The starting design was a nanobody (VHH) modelled against ribosome maturation factor RimM from Deinococcus radiodurans.

Target sequence: MTRPEASGPPDATRLGHLLGPHGVQGGIKLYVLGDPAQVLALKRVYVESRGWLSLRRAEGMPPNLVLYLAGVSSREGAEELRGLQVYATDAELPDLEEGTFYYHDLRGLEVYGAGGERLGTVSDVMDAGHQDLLVVDYGGGTSFVPLQAPYVEVPLAGGKPGAVHLTADAPAGLIGPEPGEEDGAAES

Starting nanobody: QLQLVESGGGLVQAGGSMRLSCAASRNIEGYVVGWHRQAPGKQRELVAKIFLDRTIYADSVKGRFTISRDNTKNTVYLQMNSLKVEDTAVYYCAAFDLYDLEYYWGQGTQVTVSS

Predicted structure:
Amino acid sequence: MTRPEASGPPDATRLGHLLGPHGVQGGIKLYVLGDPAQVLALKRVYVESRGWLSLRRAEGMPPNLVLYLAGVSSREGAEELRGLQVYATDAELPDLEEGTFYYHDLRGLEVYGAGGERLGTVSDVMDAGHQDLLVVDYGGGTSFVPLQAPYVEVPLAGGKPGAVHLTADAPAGLIGPEPGEEDGAAES
Amino acid sequence: QLQLVESGGGLVQAGGSMRLSCAASRNIEGYVVGWHRQAPGKQRELVAKIFLDRTIYADSVKGRFTISRDNTKNTVYLQMNSLKVEDTAVYYCAAFDLYDLEYYWGQGTQVTVSS
């Protein structure tokens, strides 16, 4: 059994996944990846394997949201949606606050070192629980890079990330061949 | 002060199999753990690494080696099958701490593949 593809329809951003029923009138909890406020403004969402569903309303329930979707009016109906991924188109999402971005905007970006040298390309973003990791392909292999200040910056151009930059504070060798004889060779 | 102790190395005939173990002194879920090797006269190279459910392998070992982890034992394994003479090296376990961005290294274990 292969894992379901994480991508949604073209030009869509993954909002999160459905956790399970809330109440008896078809509410369903959403684990939200980004800013919950953006979801509250939507008129519809795309639900994995179910397509576009009108969003009748959404309510905050920290740390999650509760969604009420057209055609889902019972606890049993909501239970059928547990685990499914939820998306919205970029065009329907409200403008992001300055300095924020979605995970899918990072895939495919070039990664540069503090000196401006091209180091590789972001091939994926992983949720490691309490921090995000970039998966960076650097031609000779793959590195896991914490997406965190002060080591990594993602400048926005026109409200969207254009590249990923390591800062001068990032340790040497964070991207590239694992530490060699001079840095990573711990003598026992 | 994460400590890593490798075991399982030794002499093996070409075409054979061997399993290396890397026992950590504490929980390793916040670390990228991997195996590196250094053959005589060569630079140290990555063999395989694992973080959560993601594994990465050097091209030279894909299909022959498998990295895995057992978090309940704080241990990472390298199963090496279809061994070749060119796999002869000292194998080191390494862990990269994703919080402080520091590497921790084991002492290394010798693997010798005889023809």
């Amino acid at each position: 059994m292969t894992r379901p593809e994480a991508s949604g329809p073209p030009d869509a951003t993954r909002l999160g996944h459905l956790l399970g029923p809330h109440g008896v009138q078809g509410g369903i909890k959403l684990y939200v990846l980004g800013d919950p406020a953006q979801v509250l403004a939507l008129k519809r969402v795309y639900v994995e394997s179910r397509g576009w569903l009108s969003l009748r309303r959404a309510e905050g329930m920290p740390p999650n949201l509760v969604l009420y979707l057209a055609g889902v009016s019972s606890r049993e109906g909501a239970e059928e949606l547990r685990g499914l991924q939820v998306y919205a188109t970029d065009a329907e999402l409200p403008d992001l606050e300055e300095g924020t971005f979605y995970y899918h905007d990072l895939r495919g970006l070039e990664v540069y070192g503090a000196g401006g040298e091209r180091l590789g390309t972001v091939s994926d973003v992983m949720d490691a629980g309490h921090q995000d990791l970039l998966v960076v392909d650097y031609g000779g292999g793959t590195s896991f890079v914490p997406l965190q200040a002060p080591y990594v910056e993602v400048p926005l151009a026109g409200g969207k990330p254009g590249a990923v930059h390591l800062t001068a504070d990032a340790p040497a060798g964070l991207i590239g061949p694992e530490p060699g004889e001079e840095d990573g060779a711990a003598e026992s | 002060q994460l400590q890593l102790v490798e075991s399982g190395g030794g002499l093996v005939q070409a075409g054979g199999s061997m399993r290396l173990s890397c026992a950590a002194s504490r929980n390793i879920e916040g670390y990228v753990v991997g195996w590196h090797r250094q053959a005589p006269g060569k630079q140290r190279e990555l063999v395989a690494k694992i973080f959560l459910d993601r594994t990465i392998y050097a091209d030279s070992v894909k299909g022959r080696f498998t990295i895995s982890r057992d978090n309940t034992k704080n241990t990472v394994y390298l199963q090496m099958n279809s061994l070749k003479v060119e796999d002869t090296a000292v194998y080191y376990c390494a862990a990269f701490d994703l919080y402080d961005l520091e590497y921790y290294w084991g002492q290394g274990t010798q693997v010798t593949v005889s023809s």

Every structure and outcome here reflects a computed view of the interface, with nothing measured at the bench. Numbering runs sequentially along each chain and follows no antibody scheme.

The nanobody's CDR2 lay across the target's strands. Binder Phe51, Arg54 and Ile56, with Val32 from CDR1, surrounded target Phe144, and Arg54 also formed a salt bridge with target Asp124. Binder Lys49 hydrogen-bonded to the backbone of target Thr142 and paired with target Glu178. In CDR3, Phe96, Leu98 and Leu101 covered target Pro146, Tyr151, Pro171 and Leu174, while binder Tyr103 rested on target Glu178 and Pro179. Each step was made from, and compared with, the best design so far, called the parent.

## Step 1: Positions 49, 101 and 103

Lys49Arg/Leu101Ile/Tyr103Val weakened predicted binding and was dropped. The variant could not be placed reliably. Arginine keeps the charge but may not reproduce lysine's bonds to target Thr142 and Glu178, and valine offers target Pro179 less surface than tyrosine. None of the changes can be blamed individually.

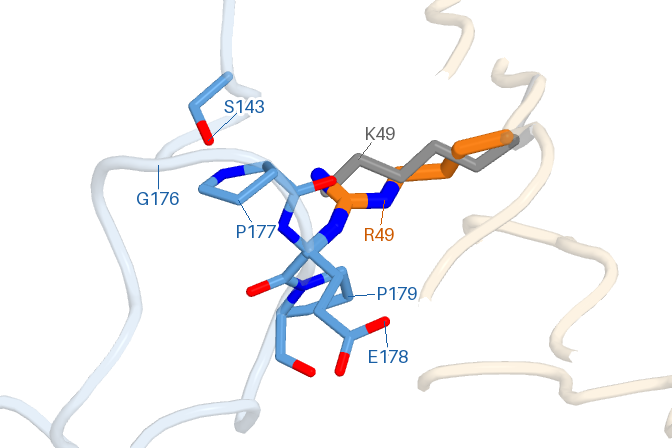
Lys49Arg near target Glu178 and Pro179, with the old binder laid onto the new pose (old side chain gray, new orange, target residues blue). Here and below, any dashes link polar atoms that lie close in one sampled model; the text counts only contacts that most of the models share.

## Step 2: Positions 51, 54 and 56

Phe51Tyr/Arg54Tyr/Ile56Gln left predicted binding about the same, so the parent stayed. All three original side chains touched target Phe144, and the changes removed the charge that paired with target Asp124. The new pose was too uncertain to show whether anything compensated.

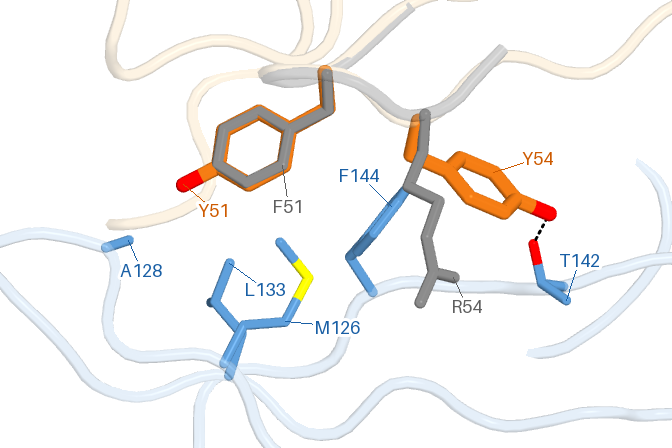
Phe51Tyr and Arg54Tyr near target Met126 and Phe144, with the old binder overlaid on the new pose.

## Step 3: Positions 49, 56 and 96

Lys49Asn/Ile56His/Phe96Val was expected to hurt and was discarded. No dependable pose emerged. Neutral asparagine cannot form a salt bridge with target Glu178, histidine is more polar than the isoleucine beside target Phe144, and valine has less reach toward target Leu174. Any of these could have mattered.

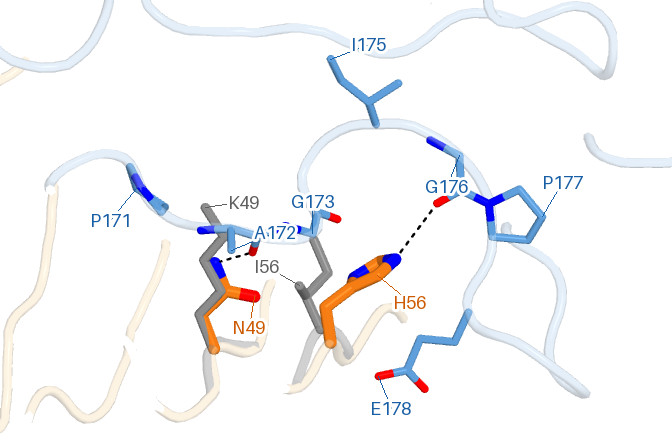
Ile56His and Lys49Asn with target Pro171, Ile175 and Glu178, the old binder overlaid on the new pose.

## Step 4: Position 51

With Phe51Met alone, predicted binding was stronger, and this became the parent. The ring had touched target Met126, Ala128, Leu133 and Phe144. Methionine kept only Leu133 and Phe144, while neighbouring binder Leu52 picked up target Ala128. A flexible nonpolar chain may fit this patch more comfortably than a rigid ring, even while touching less of it.

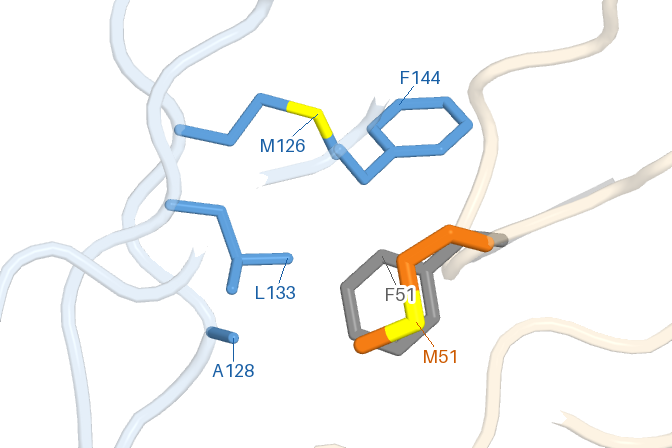
Phe51Met among target Met126, Ala128, Leu133 and Phe144.

## Step 5: Positions 56, 98 and 103

Ile56Val/Leu98Val/Tyr103Trp probably weakened predicted binding and was not kept. Binder Val56 lost target Phe144, and binder Val98 lost target Pro146. The tryptophan lay against target Glu178 and Pro179 without tyrosine's hydrogen bond to the glutamate. Thinner packing may have outweighed new hydrogen bonds from binder His36.

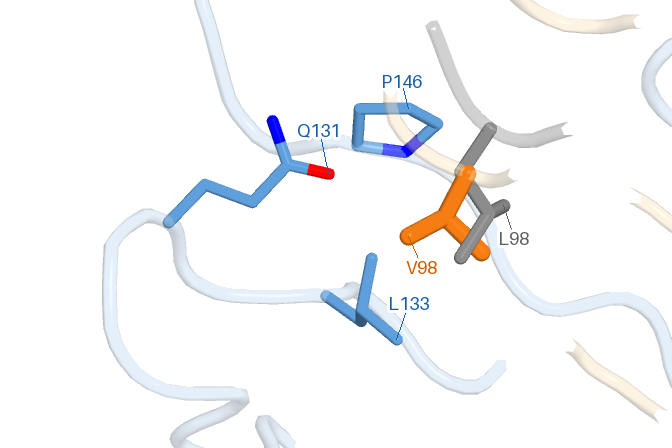
Leu98Val beside target Gln131, Leu133 and Pro146.

## Step 6: Positions 30, 31 and 98

After Gly30Leu/Tyr31Leu/Leu98Val, predicted binding was weaker, and the parent stood. Neither CDR1 residue had touched the target consistently, whereas binder Leu98 had met target Leu133 and Pro146. The variant's placement was uncertain, so its contacts cannot explain the result.

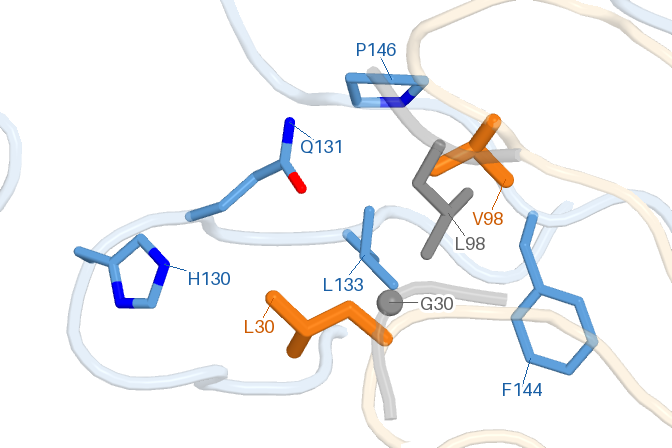
Leu98Val and Gly30Leu near target Gln131, Leu133 and Pro146.

## Step 7: Positions 98, 101 and 103

Leu98Val/Leu101Gly/Tyr103Trp was expected to help and was carried forward. The pose shifted: binder Val98 held target Pro146, binder Trp103 covered target Glu178 and Pro179, and the glycine only grazed target Pro171 and Ala172. Binder Tyr99 left target His130 to lie on Pro146 and make a backbone hydrogen bond to target Tyr151.

The valine and tryptophan had also appeared in step 5, which suggests that removing Leu101 let CDR3 resettle. That step also changed position 56, however, so the glycine's effect was not isolated.

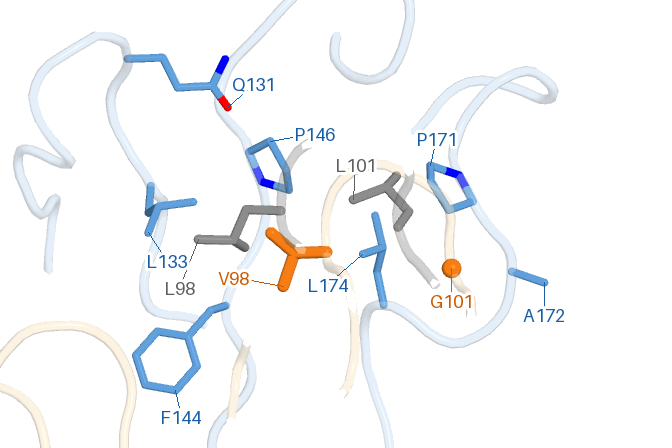
Leu98Val and Leu101Gly near target Pro146, Pro171 and Leu174.

## Step 8: Positions 30, 32 and 56

Gly30Leu/Val32Gln/Ile56Val made little difference to predicted binding and was set aside. The leucine reached target Arg82 and Gln131, the glutamine added a hydrogen bond to target Glu178, and the valine retained target Thr142 and Phe144. Binder Trp105 lost target Pro179, which may have offset the gains.

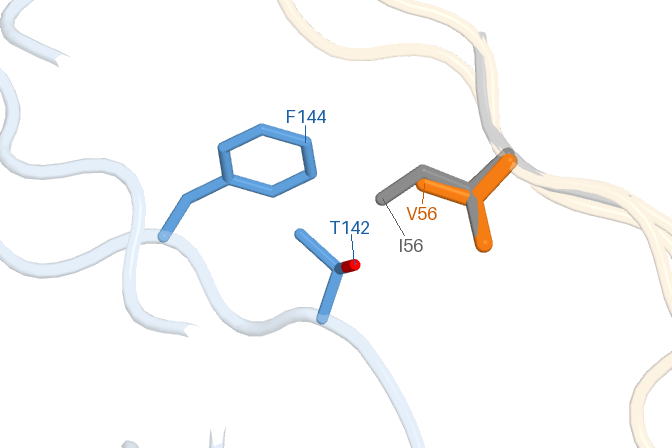
Ile56Val beside target Thr142 and Phe144, with the old binder overlaid on the new pose.

## Step 9: Positions 32, 96 and 98

With Val32Gln/Phe96Thr/Val98Leu, predicted binding held level, and the parent remained. The glutamine traded contact with target Phe144 for a hydrogen bond to Glu178. Threonine gave up target Leu174, but the restored leucine spanned target Phe144, Pro146 and Leu174, perhaps covering for the missing ring.

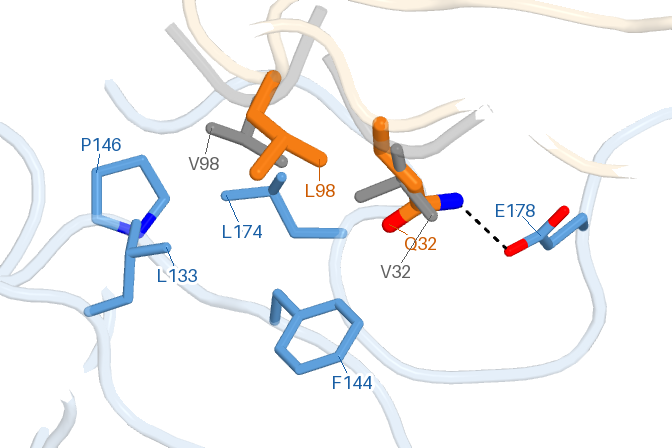
Val98Leu and Val32Gln with target Phe144, Pro146, Leu174 and Glu178.

## Step 10: Position 52

Leu52Gly on its own weakened predicted binding and was not adopted. Leucine had covered target Met126 and Ala128, whereas glycine merely brushed Met126. In this parent, the lost packing or a looser CDR2 backbone apparently cost more than new framework contacts with target Glu181 and Glu182 returned.

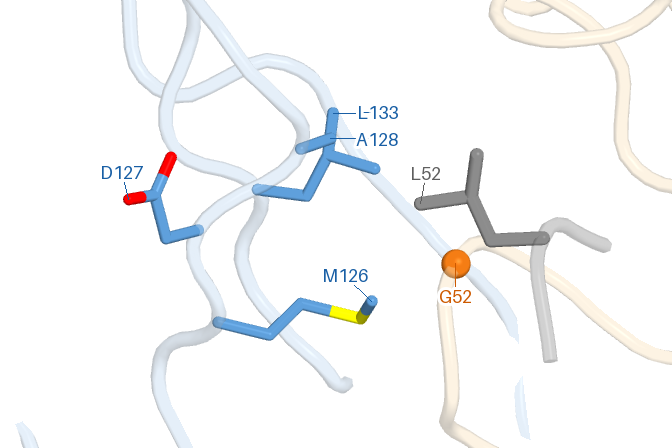
Leu52Gly beside target Met126, Ala128 and Leu133.

## Step 11: Positions 32, 56 and 100

Val32Phe/Ile56Tyr/Asp100Phe made predicted binding far weaker and was discarded. Binder Val32 and Ile56 had both touched target Phe144, while binder Asp100 skimmed target Pro171. Bulky rings may have crowded the space around Phe144, although there was no trustworthy pose to confirm this.

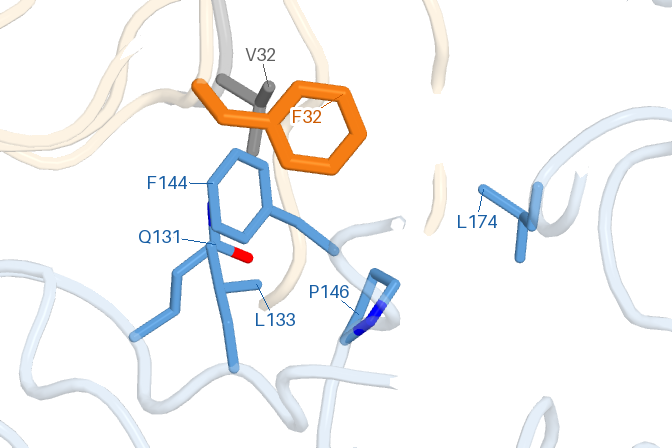
Val32Phe near target Leu133, Phe144 and Pro146, with the old binder overlaid on the new pose.

## Step 12: Positions 52, 54 and 99

Leu52Trp/Arg54Tyr/Tyr99Asn was expected neither to help nor to hurt, leaving the parent in place. In a shifted pose, tryptophan spread beyond target Met126 and Ala128 to the stretch from His130 to Leu133. Binder Tyr54 gained target Val135 but lacked the Asp124 salt bridge. The asparagine lost target Pro146 and hydrogen-bonded to target Arg82, Gln131, Gln148 and Tyr151. The broader contact brought no clear predicted advantage.

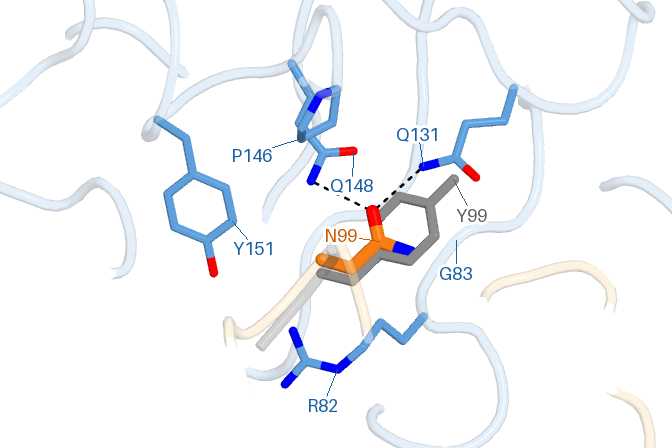
Tyr99Asn among target Arg82, Gln131, Gln148 and Tyr151, with the old binder overlaid on the new pose.

## Step 13: Positions 31, 32 and 100

Tyr31Leu/Val32Gln/Asp100Asn strengthened predicted binding and gave a new parent. Binder Gln32 and His36 both gained hydrogen bonds to target Glu178, binder Leu52 reached target Leu133, and binder Val98 reached target Leu174. Positions 31 and 100 still made little or no contact. An amide suits a neighbouring carboxylate, but Gln32 had made the same bond in steps 8 and 9 without a net gain, so the credit belongs to the combination.

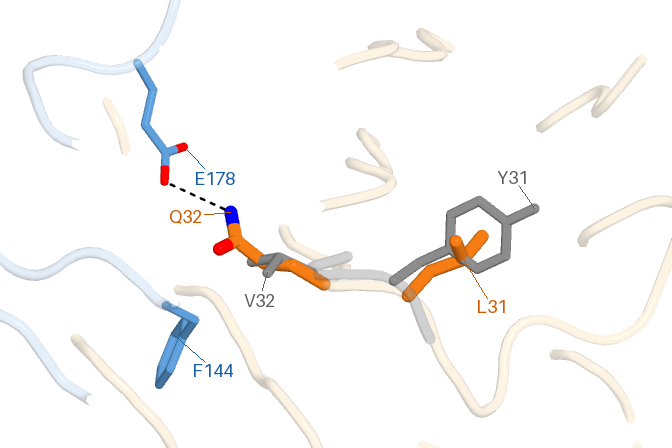
Val32Gln and Tyr31Leu with target Phe144 and Glu178.

## Step 14: Positions 30, 55 and 56

Gly30Leu/Thr55Pro/Ile56Val left predicted binding essentially unchanged and was not retained. The leucine met target Gln131 through packing and a backbone hydrogen bond, proline made no lasting contact, and valine kept target Thr142 and Phe144. Binder His36 lost its bond to target Glu178, possibly cancelling the gains.

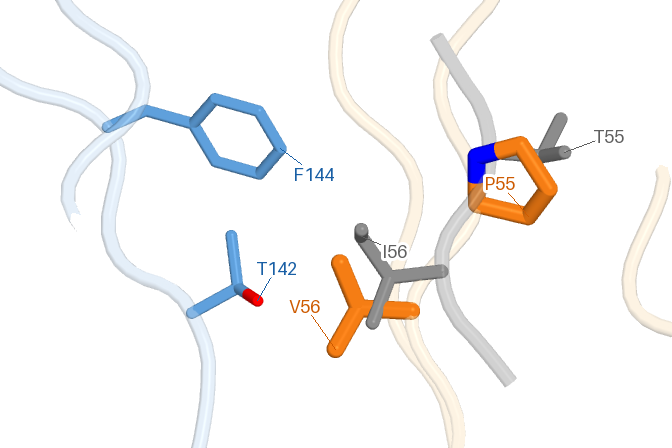
Ile56Val and Thr55Pro near target Thr142 and Phe144.

## Step 15: Positions 49, 99 and 101

Lys49Ser/Tyr99Gln/Gly101Tyr was expected to hurt badly and was dropped. Without a reliable pose, the causes can only be inferred. Serine lacks the length and charge that linked lysine to target Thr142 and Glu178, and glutamine lacks the ring that lay on target Pro146. Tyrosine also put bulk back where step 7 had removed it.

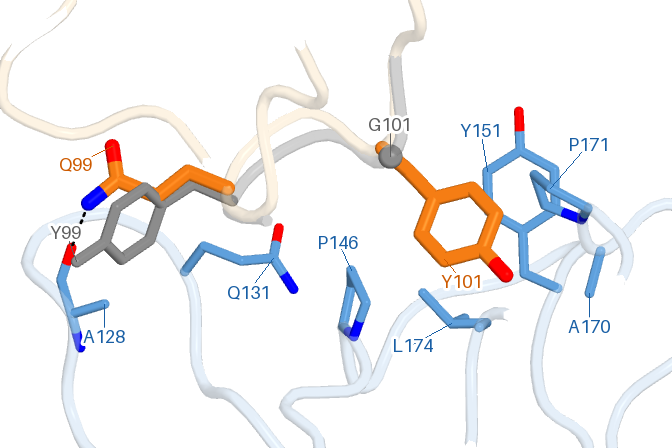
Tyr99Gln and Gly101Tyr near target Pro146, Tyr151 and Pro171, with the old binder overlaid on the new pose.

## Step 16: Positions 52, 55 and 56

Leu52Gly/Thr55Pro/Ile56Val gave stronger predicted binding and was kept. Glycine gave up target Met126, Ala128 and Leu133, proline had no stable partner, and valine held target Thr142 and Phe144. Binder Tyr99 moved some of its packing from target Gln148 to Tyr151.

These contacts do not readily explain the gain. Since Leu52Gly alone had been unfavorable in an earlier parent, one possibility is that flexible glycine and restrictive proline together suited a different CDR2 shape.

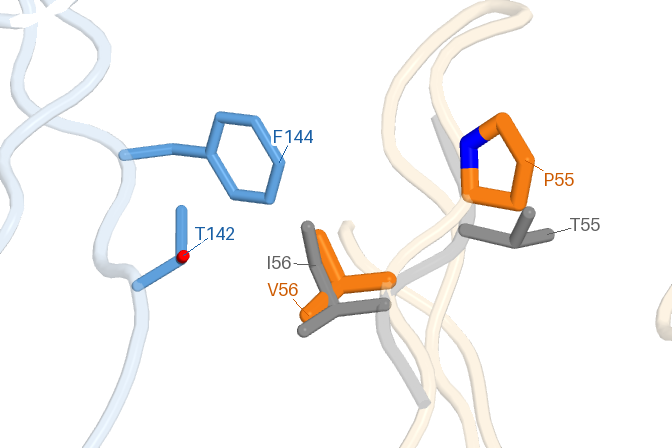
Ile56Val and Thr55Pro beside target Thr142 and Phe144.

## Step 17: Positions 30, 54 and 97

With Gly30Leu/Arg54Tyr/Asp97Asn, predicted binding was stronger, and the changes were adopted. Leucine added contact with target Gln131. Tyrosine covered target Met126, Val135 and Phe144 as arginine had, without the salt bridge to Asp124, suggesting that nonpolar cover mattered more there than charge. Binder Asn97 made no consistent contact, and binder Gln32 gained target Phe144. No single change was isolated.

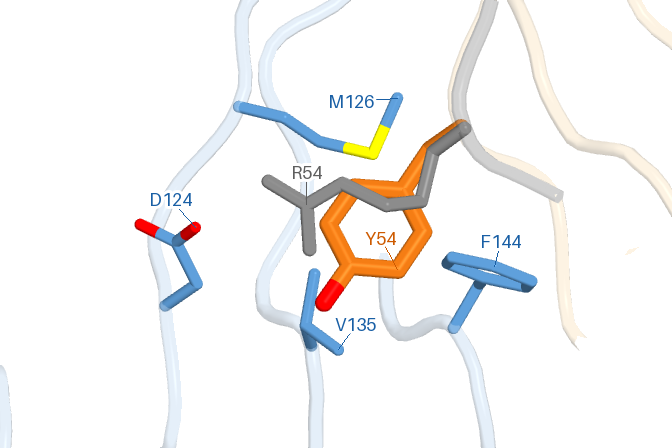
Arg54Tyr among target Asp124, Met126, Val135 and Phe144.

## The best design

The design from step 17 was the best overall, with far stronger predicted binding than the start and a confidently modelled interface. It combined the changes from steps 4, 7, 13, 16 and 17.

Final nanobody: QLQLVESGGGLVQAGGSMRLSCAASRNIELLQVGWHRQAPGKQRELVAKIMGDYPVYADSVKGRFTISRDNTKNTVYLQMNSLKVEDTAVYYCAAFNVYNGEWYWGQGTQVTVSS

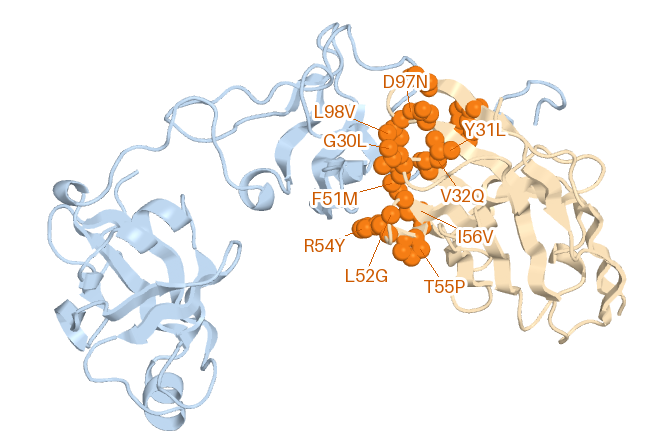
The whole final complex, with the target pale blue, the binder pale orange and side chains that differ from the start as orange spheres.

## What the target wants

The predictions favored nonpolar cover around target Phe144, supplied by a flexible Met51, an aromatic Tyr54 and a compact Val56 on the binder. At target Glu178 they favored a positive charge and hydrogen-bond donors, provided by binder Lys49, Gln32 and His36. In CDR3, hydrophobic Phe96 and Val98 covered target Leu174, Tyr99 lay against target Gln131, Pro146 and Tyr151, and Trp103 rested on target Pro179, with a glycine at binder position 101.

The predictions argued against replacing binder Lys49, adding rings at positions 32 and 56 together, or restoring bulk at 101, although each warning comes from combined changes. They supported glycine at 52 only in a later parent, alongside Pro55 and Val56. Overall, they favored side chains that fitted together over those that simply touched more of the target.